# Antibody Fv variants against a Bacillales ferrochelatase

Target, ferrochelatase (possibly a single domain): MRGIVLLNPNYKIGDLHTNESFAIQKIVTDKYMEEKNISPVILNPYQIHLYYTIPHELLFNLQNRKTDQIDCLVLHSPETIERFIYIYPEKWLELCGYFKEIISVATQTPVRKYEAN

Starting Fv: VH: QVQLQQSGPRLVRPSQTLSLTCAISGDSISNKNSVWSWIRQSPSRGLEWLGRTLFIFLQQNDYAVSVKSRITVNPDTSRNQFTLQLNSVTPEDTALYYCARTNVKIFGSGLVFDYWGQGTLVTVSS VL: QSALTQPASVSGSPGQSITISCTGTSSNVEYFDFVSWYQQHPDKAPKVLLYEVSKRPSGVSSRFSGSKSGNTASLTISGLQAEDQADYHCSSRASERTLVFGGGTKLTVL

Here is the predicted structure of the unmutated complex.
């Protein structure tokens, strides 16, 4: 099973500072990836991290690679992607087309799966 | 082929709840490409976008600031329709009410309306 | 009161060009490139003419064009025809999740 993790460094969980919120997003998504034995996909050979933080760059990299459909996109929670969805809904729908499912792993809500097709 | 058919009462008394229904044919309310809105029109204010319901990711509703405290838009996936409820109406809510659709793949936003219902003139008076 | 300002009426003769303005603020019309224009004939629902400032849907005449400068968007109708007599409405994205309309402009073709 192959997946991509997308984190939002500007999202605040509750009243936490953004750096604390980002650390929590990373811990929660890393744990999910490990528990489900999901191998991270790397689209850019110069990539420093095993995750992405910019939805536009992720979409651009997917558009410019000849890749098979990836098994999942892993998010901490739906709120981490809301701004992108509401401003660029067509780009969000195109991004979803590269994945078999979208997974939200937030500790306060059930893991949610969204079939892209 | 897409058609939006409106129904609901045309006369509502002040302080009561205005309730309208929009039935969809030729598309599905849960279609991820489609966004479903209510818009009203009056001579004094022109067109006013009131709110929407959508399923682009999770089911979500958004409302205009001017009515946010009084409005609810409810999707009904089993009947392929959505409703408008506007609480505590006054004569200023008298208007021609429309439901409308957006296709985000064609227009790139959830805020450009390509199909409209027939309109329902709702009068709020005692 | 409408959030976007349009002239109440404009007029022109067949064959002329006319322009309808739509003035908003730095937080809507200027900030976003999501201005749309609708044509509405009497007793009919509005029909979209332009979206994203200047894009035309399939089937809309190239006589309709749009532009934006600062807080003001403009609809230009060239080669004015009798069937262009209608009300014209602008709209703009007002936030990530909301939009507002102008008050509408009645176009009379003389």
């Amino acid at each position: 099973m192959r997946g991509i993790v997308l984190l939002n460094p500007n999202y605040k969980i509750g009243d936490l500072h953004t750096n604390e919120s980002f650390a929590i997003q990373k811990i929660v998504t890393d744990k999910y990836m490990e528990e489900k034995n999901i191998s991270p996909v790397i689209l850019n050979p110069y990539q420093i991290h095993l995750y992405y933080t910019i939805p536009h760059e992720l979409l651009f990299n997917l558009q410019n690679r000849k890749t098979d459909q990836i098994d999942c996109l892993v998010l901490h929670s739906p709120e981490t992607i809301e701004r992108f969805i509401y401003i660029y809904p067509e780009k969000w729908l195109e991004l979803c087309g590269y994945f078999k499912e979208i997974i939200s792993v937030a500790t306060q809500t059930p893991v949610r799966k969204y079939e892209a097709n | 082929q897409v058609q939006l058919q409106q129904s609901g009462p045309r006369l509502v008394r002040p302080s009561q709840t205005l309730s309208l229904t929009c039935a969809i044919s030729g598309d599905s309310i849960s279609n991820k490409n489609s966004v479903w809105s209510w818009i009203r029109q009056s001579p004094s204010r022109g067109l006013e976008w009131l709110g929407r319901t959508l399923f682009i990711f999770l089911q979500q509703n958004d409302y205009a600031v001017s009515v946010k405290s009084r409005i609810t838009v409810n999707p009904d996936t089993s009947r392929n329709q959505f409703t408008l409820q506007l609480n505590s109406v006054t004569p200023e809510d008298t208007a021609l009410y429309y439901c409308a659709r957006t296709n985000v793949k064609i227009f790139g936003s959830g805020l450009v309306f390509d199909y409209w219902g027939q309109g329902t003139l709702v009068t709020v008076s005692s | 009161q409408s959030a976007l300002t349009q002239p109440a009426s404009v007029s022109g003769s067949p064959g002329q060009s006319i322009t309808i303005s739509c003035t908003g603020t730095s937080s809507n019309v200027e900030y976003f490139d999501f201005v749309s224009w609708y044509q509405q004939h009497p007793d009919k629902a509005p029909k979209v003419l332009l979206y994203e400032v200047s894009k035309r849907p399939s089937g809309v005449s190239s006589r309709f064009s749009g532009s934006k400068s600062g807080n003001t968007a403009s609809l230009t109708i060239s080669g004015l025809q009798a069937e262009d007599q209608a009300d014209y409405h602008c709209s703009s994205r007002a936030s990530e999740r909301t939009l507002v309309f102008g008050g509408g402009t009645k176009l009379t073709v003389l």

The site combines a helical stretch of the target, P78 to L93, with strand residues L75, I102 and S104 and the terminal segment R112 to N117. Numbering runs sequentially along each chain, without an antibody scheme. Nothing here is measured; structures and outcomes are both computed predictions. Each round mutates the baseline, the best design so far.

## Round 1: heavy-chain F57R

Heavy-chain F57, in CDR-H2, sits among target P78, I81, I85, W92, I102 and Y114. With arginine here, predicted binding deteriorates sharply relative to the baseline. No reliable pose emerges, probably because burying a charge in this hydrophobic pocket is costly. F57 stays.

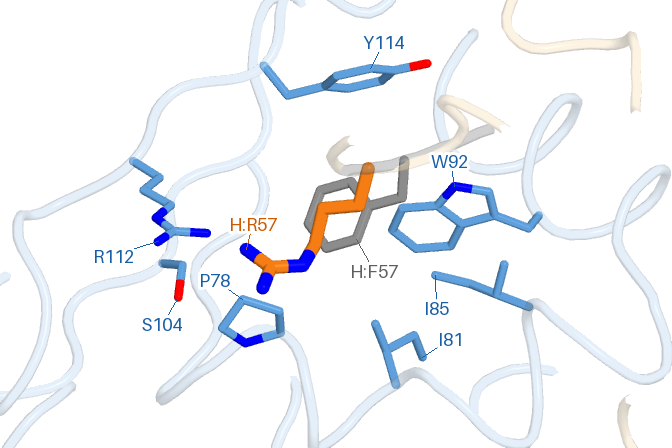
Heavy-chain F57R overlaid on the baseline pose, with the old side chain gray, the new one orange, and target residues including I81, I85 and W92 blue. Each close-up shows one of several predicted models, with close polar atoms joined by dashes; the discussion ignores those that don't recur across predictions.

## Round 2: light-chain R97E

Light-chain R97, in CDR-L3, forms a salt bridge with target E82 and rests against target Y86. The R97E variant is expected to bind far less tightly than the baseline. Its placement is uncertain, and the likely cause is that an acid now faces E82, turning attraction into repulsion. R97 stays.

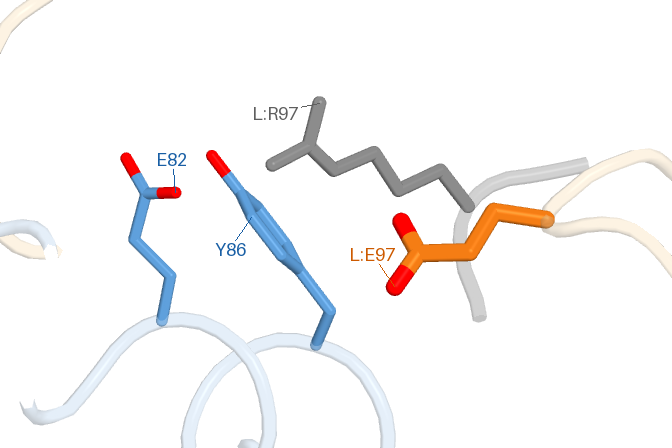
Light-chain R97E overlaid on the baseline pose, beside target E82 and Y86.

## Round 3: heavy-chain L58Y

Heavy-chain L58, in CDR-H2, touches target P78 and R112. With tyrosine, computed affinity rises greatly, and L58Y enters the baseline.

Y58 keeps both contacts, reaches target Y114 and hydrogen-bonds to target S104. Elsewhere, heavy-chain K32 gains a hydrogen bond to the target A116 backbone, heavy-chain I56 gains a backbone hydrogen bond with target W92, and heavy-chain Q60 loses its packing against target Y86. Tyrosine plausibly suits this partly polar spot by offering both a broad ring and a hydroxyl.

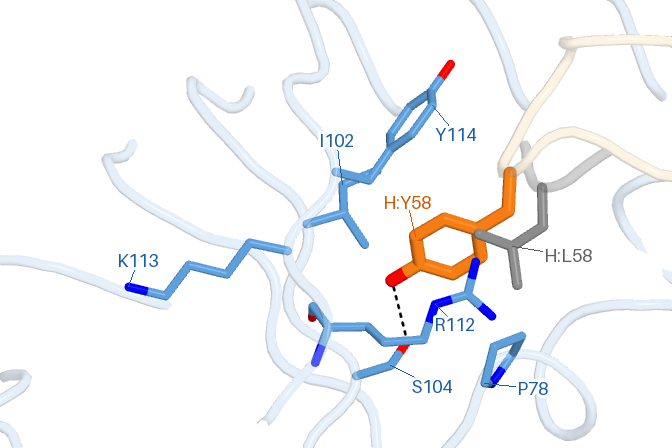
Heavy-chain L58Y with target P78, S104, R112 and Y114.

## Round 4: heavy-chain Y58T

Heavy-chain Y58 lies against target P78, R112 and Y114 and bonds to S104. On changing it to threonine, modelled binding weakens severely. The Fv finds no dependable pose. Threonine has a hydroxyl too, but is probably too short to reach S104 or replace the ring's packing. Y58 stays.

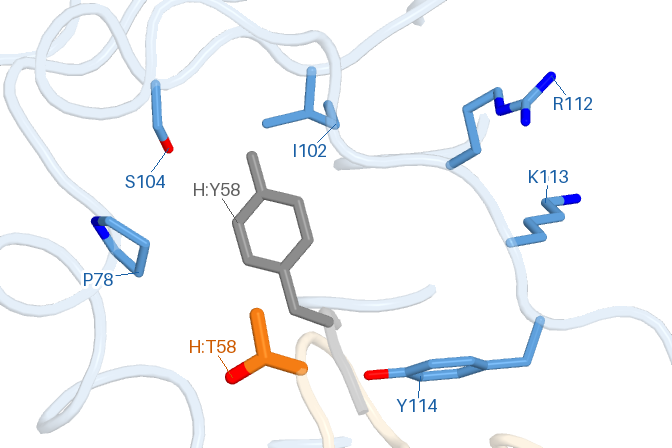
Heavy-chain Y58T with target P78, S104, R112 and Y114.

## Round 5: light-chain R97Y

In the current baseline model, light-chain R97 contacts only target Y86. The tyrosine variant is predicted to bind much less tightly. The Fv adopts another pose, with Y97 against target P89. A rigid, neutral ring may be a poor substitute for a flexible cation near target E82, although this baseline shows no salt bridge there to lose. R97 stays.

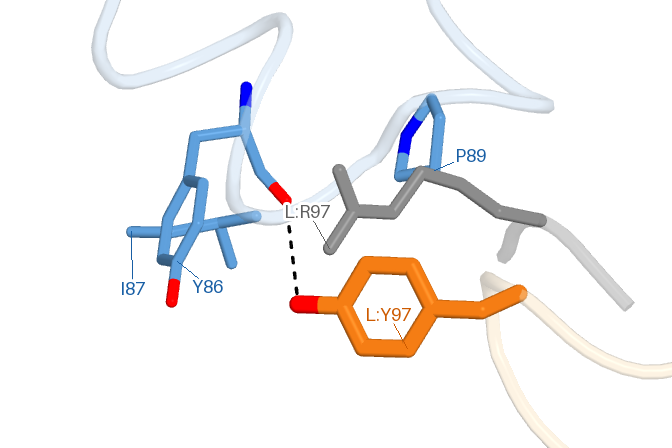
Light-chain R97Y near target Y86, I87 and P89, with the baseline Fv overlaid on the variant's pose.

## Round 6: heavy-chain Y58E

Glutamate replaces heavy-chain Y58, the partner of target P78, S104, R112 and Y114. Predicted affinity falls far below the baseline, and no convincing complex forms. Pairing with R112 might seem attractive, but it apparently cannot repay the lost ring and the cost of stripping water from a carboxylate. Y58 stays.

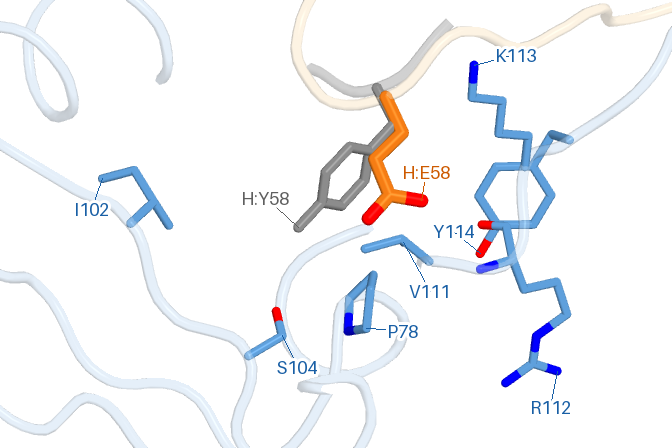
Heavy-chain Y58E with target P78, S104, R112 and Y114.

## Round 7: light-chain E96R

Light-chain E96, in CDR-L3, touches target R83 and I87 and forms a salt bridge with R83. With arginine, computed binding deteriorates greatly. The pose becomes unreliable, plausibly because the new positive charge repels R83. The mutation is dropped.

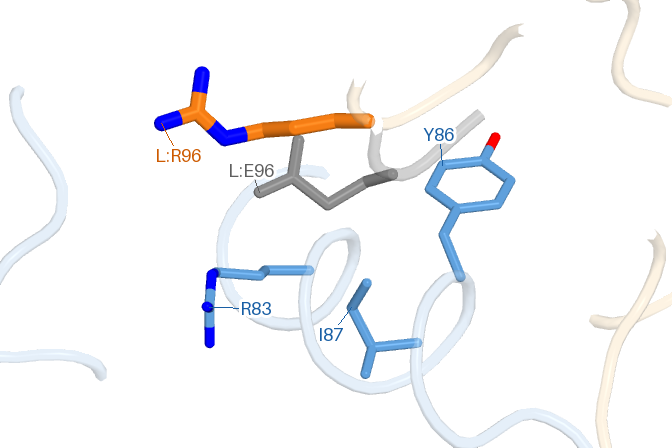
Light-chain E96R overlaid on the baseline pose, beside target R83, Y86 and I87.

## Round 8: heavy-chain Y58D

Aspartate takes the place of heavy-chain Y58 among target P78, S104, R112 and Y114. This variant is expected to hold the target far more weakly than the baseline. It cannot be placed with confidence. Aspartate is short like threonine and charged like glutamate, so it probably shares the drawbacks of both. Y58 stays.

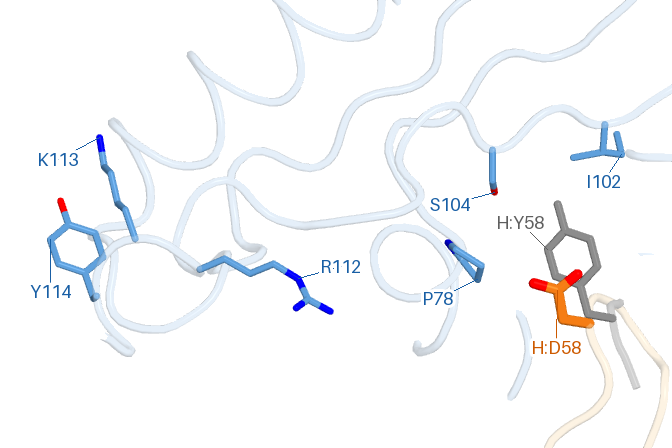
Heavy-chain Y58D with target P78, S104, R112 and Y114.

## Round 9: heavy-chain F55V

Heavy-chain F55, in CDR-H2, meets target Y114 through a backbone hydrogen bond. With valine, modelled affinity drops steeply, and no trustworthy pose remains. The contacts do not explain this, since valine could make the same bond. The ring may help hold the loop in shape. F55 stays.

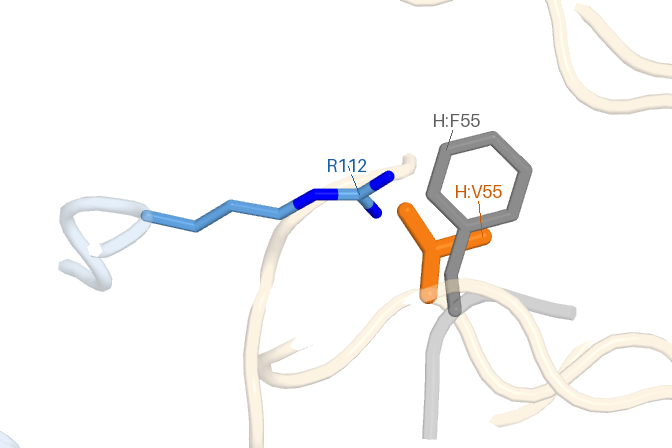
Heavy-chain F55V with target R112.

## Round 10: heavy-chain I56Q

Heavy-chain I56, in CDR-H2, nestles against target I85 and L93 and makes backbone hydrogen bonds with target W92 and Y114. With glutamine, predicted binding is far poorer than the baseline. The complex is left unresolved. A polar amide probably suits these aliphatic neighbours badly, and may unsettle the backbone bonds too. I56 stays.

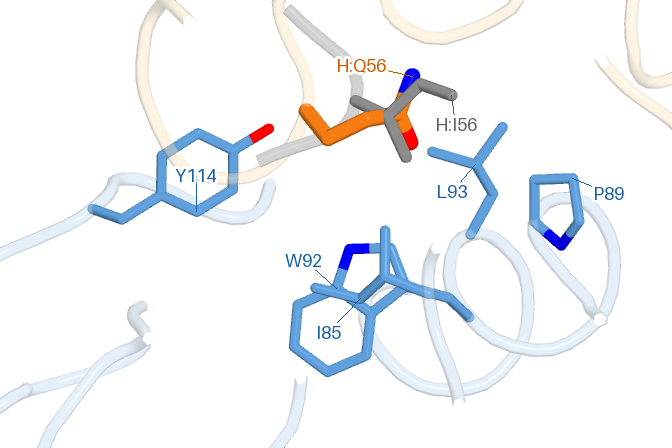
Heavy-chain I56Q overlaid on the baseline pose, among target I85, W92, L93 and Y114.

## Round 11: light-chain E96L

Leucine replaces light-chain E96, which pairs with target R83 and touches target I87. The variant is predicted to bind more tightly, and E96L joins the baseline.

The salt bridge is gone, but L96 lies against target E82, R83, Y86 and I87. Heavy-chain framework residue D62 also gains packing and a hydrogen bond with Y86. Broader nonpolar contact along the helix appears to outweigh the ion pair, which suggests that the trouble with E96R is the added positive charge.

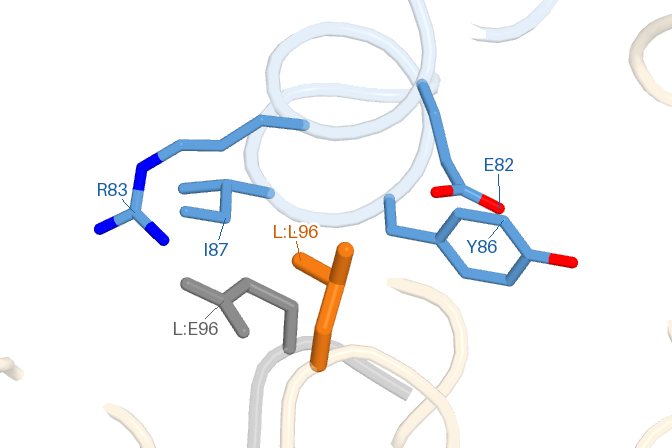
Light-chain E96L with target E82, R83, Y86 and I87.

## Round 12: heavy-chain L54H

Heavy-chain L54, in CDR-H2, only grazes target Y86. With histidine, computed affinity increases, and L54H is carried forward. H54 both presses against Y86 and hydrogen-bonds to it. A flat ring with polar nitrogens likely complements tyrosine better than leucine, whose side chain cannot form hydrogen bonds.

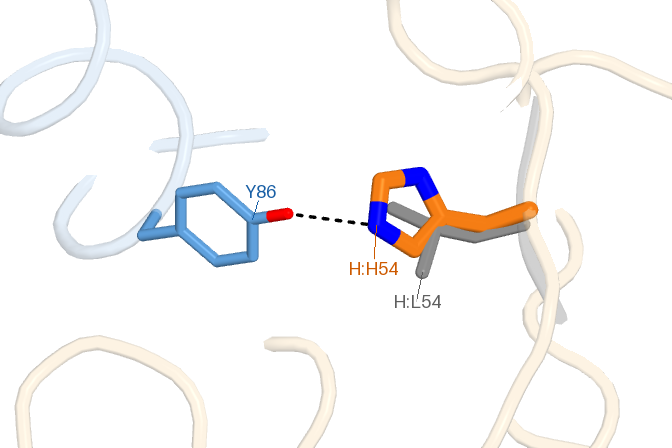
Heavy-chain L54H with target Y86.

## Round 13: heavy-chain F57I

Heavy-chain F57 now contacts target L75, P78, I81, I85, W92, I102 and Y114. With isoleucine, modelled binding deteriorates sharply, so F57 stays.

I57 retains only I85 and W92. Heavy-chain K32 picks up target L93 but loses its bond to the target E115 backbone. Heavy-chain I56 loses its backbone bond with target Y114, and heavy-chain Y58 its packing against target R112. Hydrophobicity alone seems insufficient: a smaller, branched side chain probably underfills the pocket and shifts its neighbours.

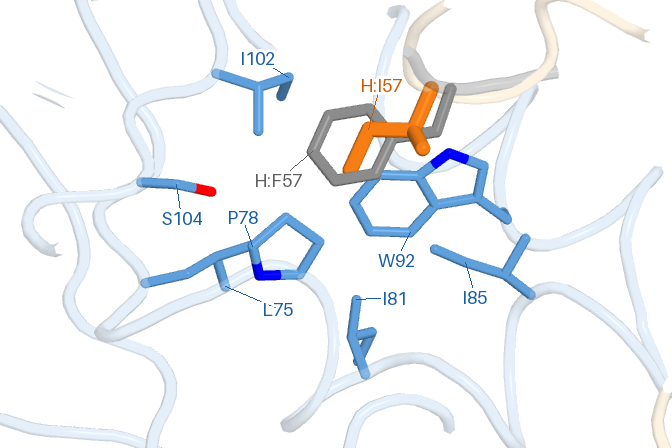
Heavy-chain F57I with target L75, P78, I81, I85, W92 and I102.

## Round 14: light-chain R97P

In this baseline, light-chain R97 forms a salt bridge with target E82 and leans on target Y86. The proline variant is expected to bind far less tightly. The pose changes, putting P97 against target P89 and N117. Proline lacks arginine's charge and reach and may also distort CDR-L3. R97 stays.

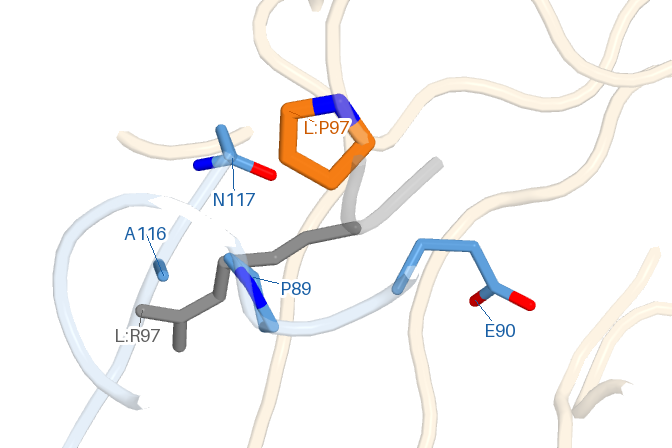
Light-chain R97P near target P89, E90, A116 and N117, with the baseline Fv overlaid on the variant's pose.

## The resulting design

The best design overall carries heavy-chain L54H/L58Y and light-chain E96L. Its predicted binding is far better than that of the starting Fv, and its interface is modelled with confidence.

Final Fv: VH: QVQLQQSGPRLVRPSQTLSLTCAISGDSISNKNSVWSWIRQSPSRGLEWLGRTHFIFYQQNDYAVSVKSRITVNPDTSRNQFTLQLNSVTPEDTALYYCARTNVKIFGSGLVFDYWGQGTLVTVSS VL: QSALTQPASVSGSPGQSITISCTGTSSNVEYFDFVSWYQQHPDKAPKVLLYEVSKRPSGVSSRFSGSKSGNTASLTISGLQAEDQADYHCSSRASLRTLVFGGGTKLTVL

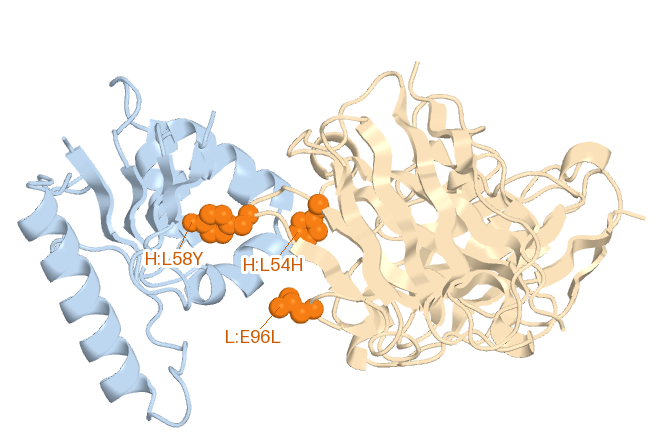
The whole final complex, with the target pale blue, the Fv pale orange, and heavy-chain L54H/L58Y and light-chain E96L as orange spheres.

## What this target wants from a binder

The predictions favor a CDR-H2 that fills the hydrophobic surface between the target's helices and strands. On the heavy chain, that means aliphatic I56, aromatic F57 in the pocket, and Y58, whose ring packs while its hydroxyl can reach target S104. F55 is also preferred, perhaps for loop shape.

Around target Y86, they favor partners that both pack and hydrogen-bond, as heavy-chain H54 and D62 do. Along the same helix, they favor nonpolar light-chain L96 and long, cationic light-chain R97 near target E82. Heavy-chain K32 and V104 and light-chain R93 also contact the target, but their preferences are untested.

The predictions disfavor valine at heavy-chain 55, a polar amide at 56, a positive charge or a smaller branched side chain at 57, and short polar or acidic residues at 58. On the light chain, they disfavor a positive charge at 96, and an acid, tyrosine or proline at 97.